Designing a nanobody against a Streptomyces DUF4304 protein

How does a binder grip a helix that offers small side chains in the middle and charges on either side? That was the problem posed by this site on a DUF4304 domain-containing protein from an unclassified Streptomyces. Every structure and binding outcome here was predicted, with no affinity measurement behind it.

The target sequence was: METTSEVFAGAVRAGIEPGLRRLGFVGSRGCFELRDPEVWRLLGIQKAGGSSSSRVRFTVNVMIMDKSVWEEARTGFSKAPARPNPNNVYGQWGRPRRIGALLPGGVDHWWEVTARTSPERLAAGVLSAVEDYALPFLRGGTP

The starting nanobody, numbered sequentially rather than by an antibody scheme, was: EVQLVESGGGVVQPGGSLRLSCVASRIPVVATAIAWYRQTPGNQRDWLATIAGRRIIDYADSVKGRFTVSRDNAKNTVYLQMNSLRPEDTALYYCRDDINEYWGQGTLVTVSS

Predicted complex (target, then binder):
């Protein structure tokens, strides 16, 4: 019998991440990008704080950030990474969105995982939400 | 909380067709797994079909070829198209969010000569 953590990790590693790569993303460990010479087009998997051994909640964040804007912004932070984190908000810089704001209805959306959750069906729902709503935002959006 | 509302049931002659609708609120149907079930009096609910994401569509053998599940994301609705209906298809039909484990209230389909 799989634990909730094993179900979540399995859905991410075996379903969601390979599916994101099929959609053109590169990355690992819950952080992904669509490569572009001038724009960060980023996707992050965000696990909720307060997840427990019986329940894990997570969502997807996306961000569009002009690379030159990020380089200028990061000079104000002493240990800023070379690539912004799609799960962070950087004041007025960039265009962060949680996936629920992009979905039909526009309501914040979190997936909930228990030991009974089908990893395959969970991953299918995540990937269709990304493909149909997050990907058009990332591909069509400008900084 | 998730709510699912079925509609489209009614009375139809054998060989006829009906389209059932399952309208969801508080959950985008694109992001979850929606399944159809049916139940006759005194029996357990029988699984019929599932749609999950873009690529998972599965059917029970008893309805394969006659029933088709589909989804309209803009209307947040999942459909069950039922063709070549038979008297044994008479049942109360439910949709369910199989990930979050929420049931609709059901819609009655009667197939009678």
């Amino acid at each position: 019998m799989e634990t909730t953590s094993e179900v979540f990790a399995g859905a991410v590693r075996a379903g969601i991440e390979p599916g994101l790569r099929r959609l053109g993303f590169v990355g690992s460990r819950g952080c992904f990008e669509l490569r572009d010479p001038e724009v960060w087009r980023l996707l992050g998997i965000q696990k909720a704080g307060g997840s427990s051994s019986s329940r894990v909640r997570f969502t997807v964040n996306v961000m569009i950030m002009d690379k030159s804007v990020w380089e200028e912004a990061r000079t104000g932070f002493s240990k800023a990474p070379a690539r912004p984190n799609p799960n962070n908000v950087y004041g007025q810089w960039g265009r962060p969105r949680r996936i629920g704001a992009l979905l039909p209805g526009g309501v914040d959306h979190w997936w909930e995982v228990t030991a009974r959750t089908s990893p395959e069906r969970l991953a299918a729902g995540v990937l269709s939400a990304v493909e149909d709503y997050a990907l058009p935002f990332l591909r069509g959006g400008t900084p | 909380e998730v709510q699912l509302v079925e509609s489209g049931g009614g009375v139809v002659q054998p060989g006829g067709s009906l389209r059932l609708s399952c309208v969801a609120s508080r959950i985008p149907v694109v992001a979850t797994a929606i399944a159809w079930y049916r139940q006759t009096p005194g029996n357990q609910r029988d699984w019929l079909a599932t749609i999950a994401g873009r690529r998972i569509i599965d059917y029970a053998d008893s309805v394969k070829g006659r029933f088709t599940v589909s989804r309209d994301n803009a209307k947040n609705t999942v459909y069950l198209q039922m063709n070549s209906l038979r008297p044994e298809d008479t049942a109360l039909y439910y949709c369910r969010d199989d990930i979050n484990e929420y049931w609709g209230q059901g819609t009655l389909v009667t197939v009678s000569s």

The binder's CDR1 lay against target L103, H109, W111, S128 and Y133. Its CDR2 followed the target helix from E120 to D132, while its CDR3 formed salt bridges with target R116 and R121.

The first variant combined G53S, I56M and D98E, and gave a predicted gain. Binder S53 rested against target S128, which glycine had only grazed. M56 kept isoleucine's contact with target A124 but left E120 and R121, while the longer E98 added packing to its salt bridge with target R121. The binder's framework R71 also gained a hydrogen bond to target S128 and a salt bridge to D132. No swap could be credited alone, and all three passed into the current lead.

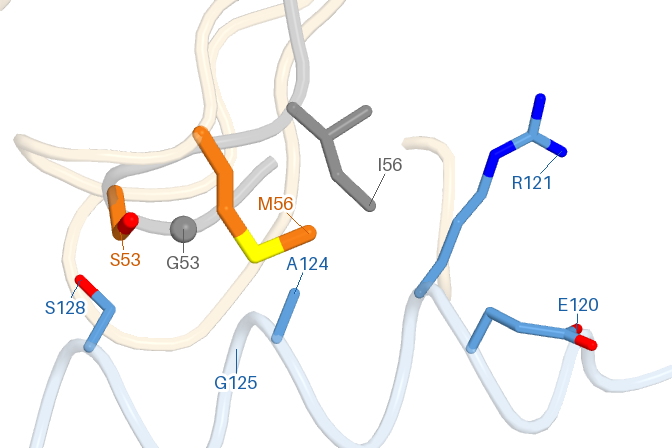
I56M and G53S are shown near target R121, A124 and S128, with old side chains gray, new ones orange and target residues blue. Here and below, any dashes link polar atoms that lie close in one sampled model; the text goes by what most predictions agree on, which may be fewer bonds.

Next came I27T, A31L and E101Q, a large predicted loss. Binder I27 had only brushed target H109, but A31 had nestled against H109 and W111, and E101 had paired with target R116. The variant could not be placed reliably, so crowding by leucine and the missing charge remained possible causes.

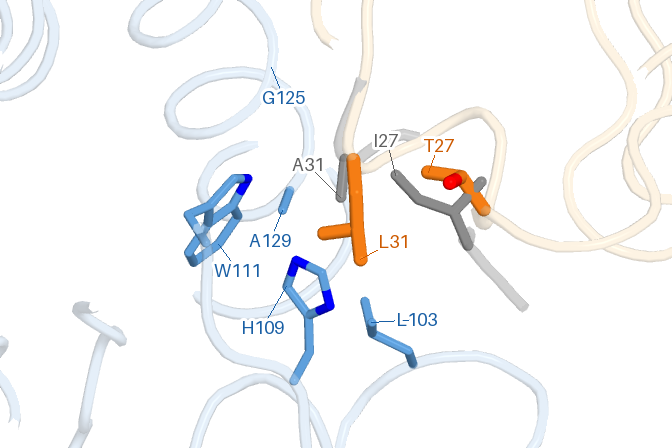
A31L and I27T are shown near target L103, H109 and W111.

Combining I27T, V30L and S53G brought a large predicted loss. Binder L30 reached target A129 but lost valine's backbone hydrogen bond to S128. Binder G53 gave up its packing, R71 lost both partners, and position 27 stayed peripheral. Extra hydrophobic contact apparently could not replace those polar links.

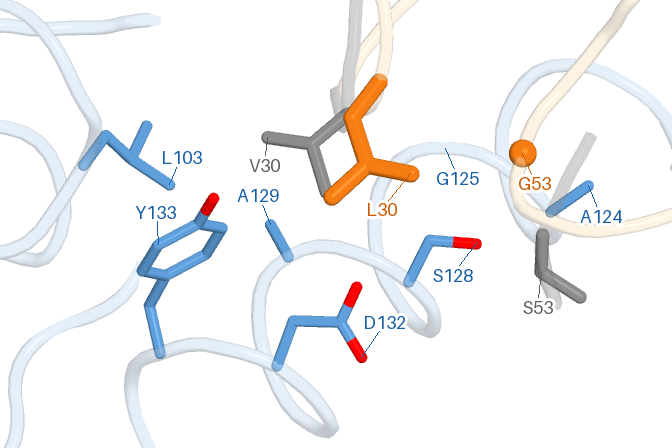
V30L and S53G appear beside target S128, A129 and Y133.

With A31H and E101Q, the predicted loss was large, and no dependable binding geometry emerged. Histidine may have been too bulky for alanine's place beside target H109 and W111, while glutamine could not preserve the salt bridge to target R116.

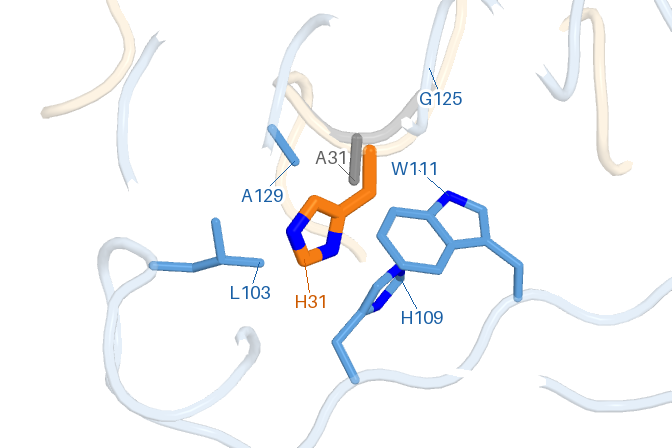
A31H is overlaid on the earlier pose near target H109 and W111.

The swaps V30G, A31L and E98D produced a large predicted loss and left the binder's placement uncertain. Glycine removed a side chain that had lain against target S128, D132 and Y133, while leucine enlarged its neighbour, plausibly unseating CDR1. The acid facing target R121 was shortened too.

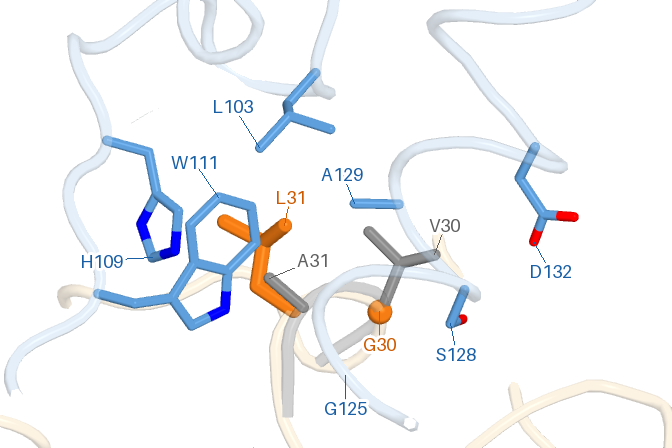
A31L and V30G are overlaid on the earlier pose near target W111 and S128.

A variant carrying P28Q, R55Y and E98D showed a large predicted loss. Binder Q28 kept proline's contact with target L103 but lost H109. Y55 made a hydrogen bond to target E131 where arginine had made a salt bridge, and D98 still paired with target R121 but no longer packed against it. Several concessions may have added up.

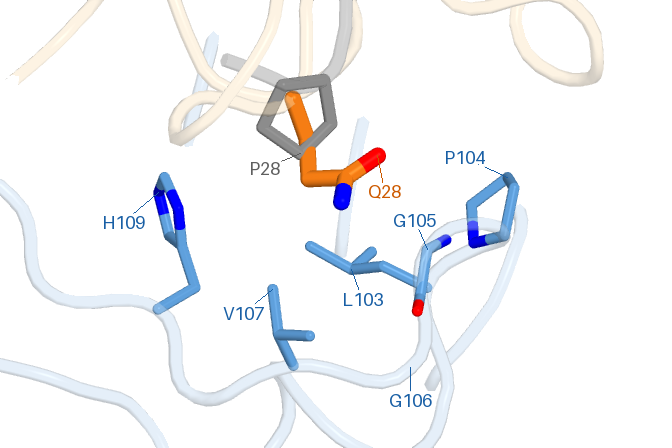
P28Q is shown beside target L103, P104 and H109.

Pairing S53G with R55K led to a large predicted loss. Although still positive, binder K55 found no lasting partner in place of arginine's bridge to target E131. G53 scarcely met target S128, and binder R71 again let go of target S128 and D132.

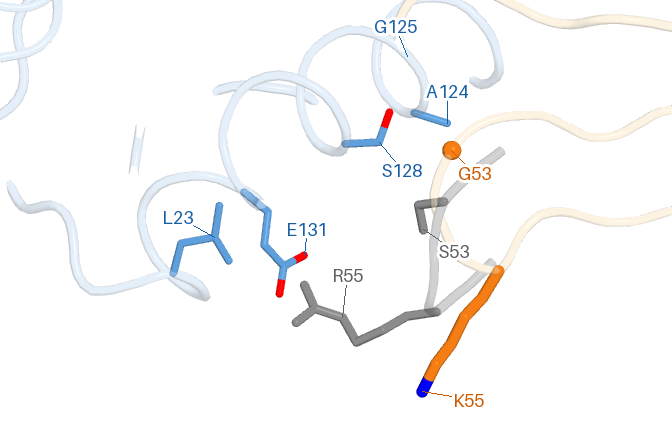
S53G and R55K appear near target S128 and E131.

For S53A with R54S, the result was a large predicted loss, without a trustworthy model of the complex. The swaps removed a hydroxyl beside target S128 and a charge that had paired with target D132. Either could have mattered.

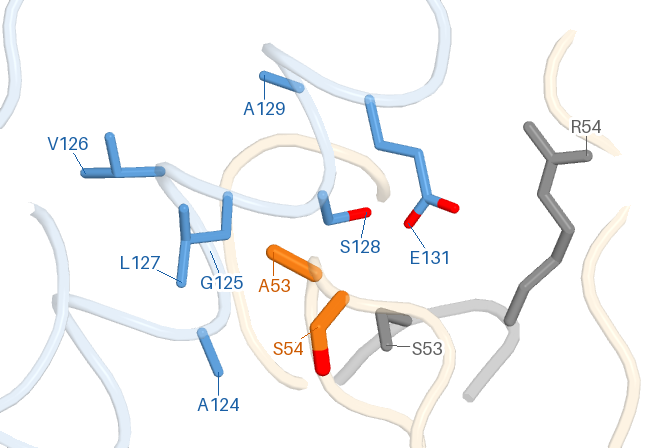
R54S and S53A are overlaid on the earlier pose near target S128 and E131.

V30A and E98N together gave a large predicted loss. Alanine offered less surface than valine to target Y133, and asparagine was shorter than the glutamate that had met target R121, as well as neutral. With no settled pose, these effects could not be separated.

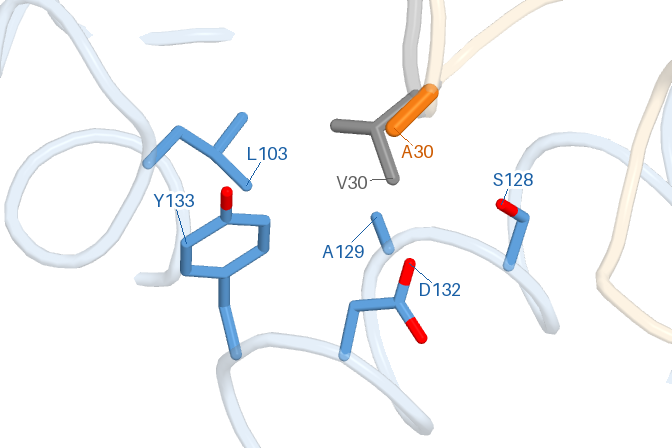
V30A is overlaid on the earlier pose near target S128 and Y133.

At the same positions, V30Y and E98W caused a large predicted loss. No convincing arrangement was found, perhaps because aromatic rings could not fit where valine and glutamate had lain against the target helix.

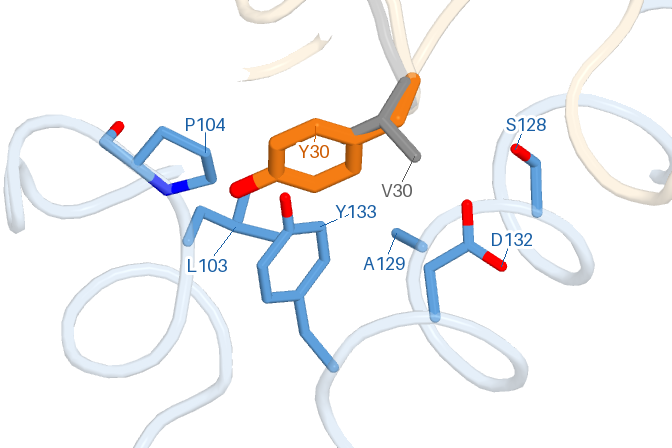
V30Y is overlaid on the earlier pose near target L103, D132 and Y133.

The combination of T32S, A52T and M56L came out as a large predicted loss, with its docking unresolved. Binder T32 had skimmed target G125, A52 had skimmed A124 and S128, and M56 had leaned on A124. A branched threonine at 52 might have crowded the helix, but these light contacts did not explain the result.

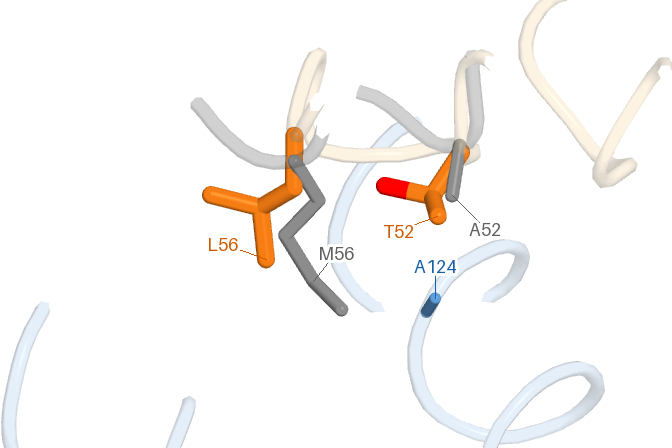
M56L and A52T are overlaid on the earlier pose beside target A124.

S53G and E98D restored two starting residues, for a predicted loss. Binder G53 lost its packing against target S128, D98 retained only the salt bridge to target R121, and binder R71 disengaged. Since M56 remained, the current lead appeared to owe something to S53, E98 or both.

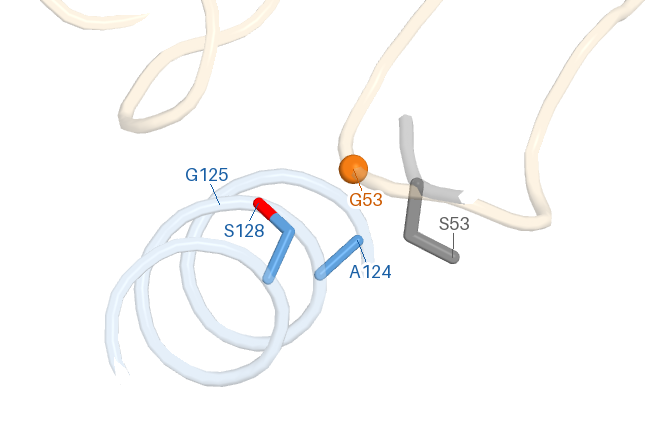
S53G is shown beside target A124, G125 and S128.

Making V30A alongside A31V yielded a large predicted loss. Both binder positions kept their backbone hydrogen bonds. A30 lost packing against target S128 and D132 but added a backbone bond to A129, V31 reached target L103, and binder N73 bonded to target Y133. The lost packing may have mattered, though the contacts gave no clear explanation.

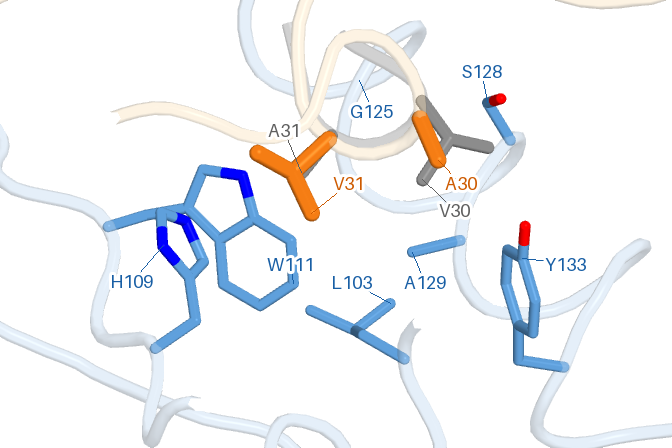
A31V and V30A appear among target L103, W111, S128 and Y133.

The pair V30F and R54N resulted in a large predicted loss, and the binder had no reliable orientation. Phenylalanine may have overfilled valine's place by target Y133, while asparagine removed the charge facing target D132.

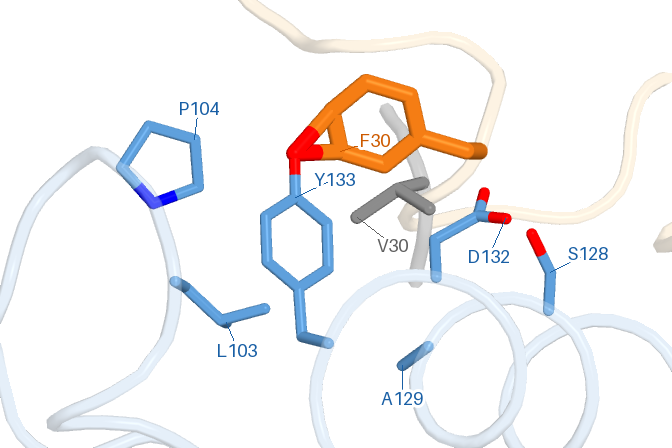
V30F is shown near target S128, D132 and Y133.

With V30I and E98D came a large predicted loss. Like leucine earlier, binder I30 reached target A129 but lost the backbone hydrogen bond to S128, and binder R71 lost its links. Even one extra carbon may have displaced the loop, although D98 also gave up packing against target R121.

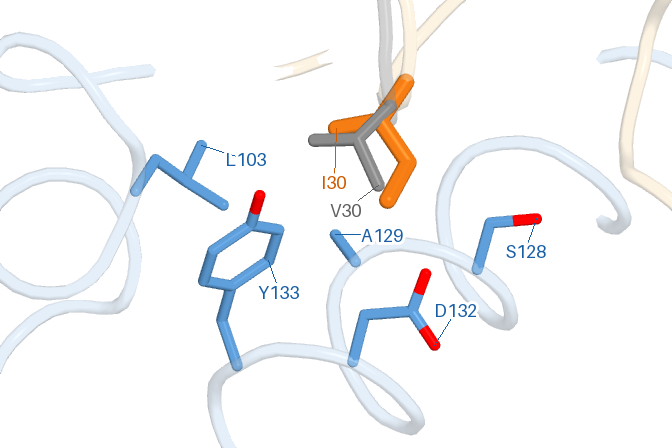
V30I appears beside target S128, A129 and Y133.

Combining T32S with E98Q produced a predicted gain, and both swaps entered the current lead. Binder S32, like threonine, only grazed target G125. Q98 replaced the salt bridge to target R121 with a hydrogen bond. Binder A33 regained contact with that arginine, and the binder's positive R96 no longer sat close to it. A neutral group with glutamate's reach may have suited this spot, but neither swap was tested alone.

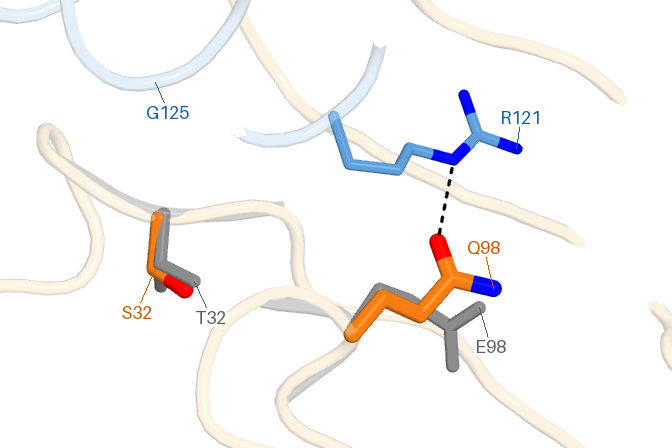
E98Q and T32S are shown near target R121 and G125.

That variant was the best overall, carrying T32S, G53S, I56M and D98Q relative to the start. It represented a large predicted gain over the starting nanobody, with an interface modelled at moderate confidence.

Its sequence was: EVQLVESGGGVVQPGGSLRLSCVASRIPVVASAIAWYRQTPGNQRDWLATIASRRMIDYADSVKGRFTVSRDNAKNTVYLQMNSLRPEDTALYYCRDQINEYWGQGTLVTVSS

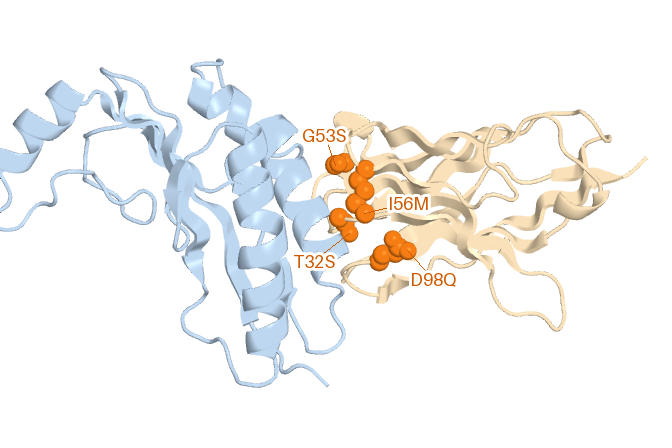
The final complex is shown with the target pale blue, the binder pale orange and side chains changed from the start as orange spheres.

What, then, did this target want? Because swaps always came in groups, each preference was an inference. In CDR1, the predictions favored compact residues: P28 against target L103 and H109, V30 against target S128, D132 and Y133, and A31 against target H109 and W111, with the latter two binder residues also making backbone hydrogen bonds.

Along the helix, they favored a small polar S53 at target S128, M56 on target A124, and binder arginines 54, 55 and 71 facing the acidic E131 and D132. Around target R121, they favored packing from binder A33, T50 and I99, plus a long polar side chain at 98 that did not need a charge. They argued against enlarging binder position 31, resizing the valine at 30, replacing the CDR2 arginines, or trading the hydrogen bonds to target S128 for more hydrophobic bulk.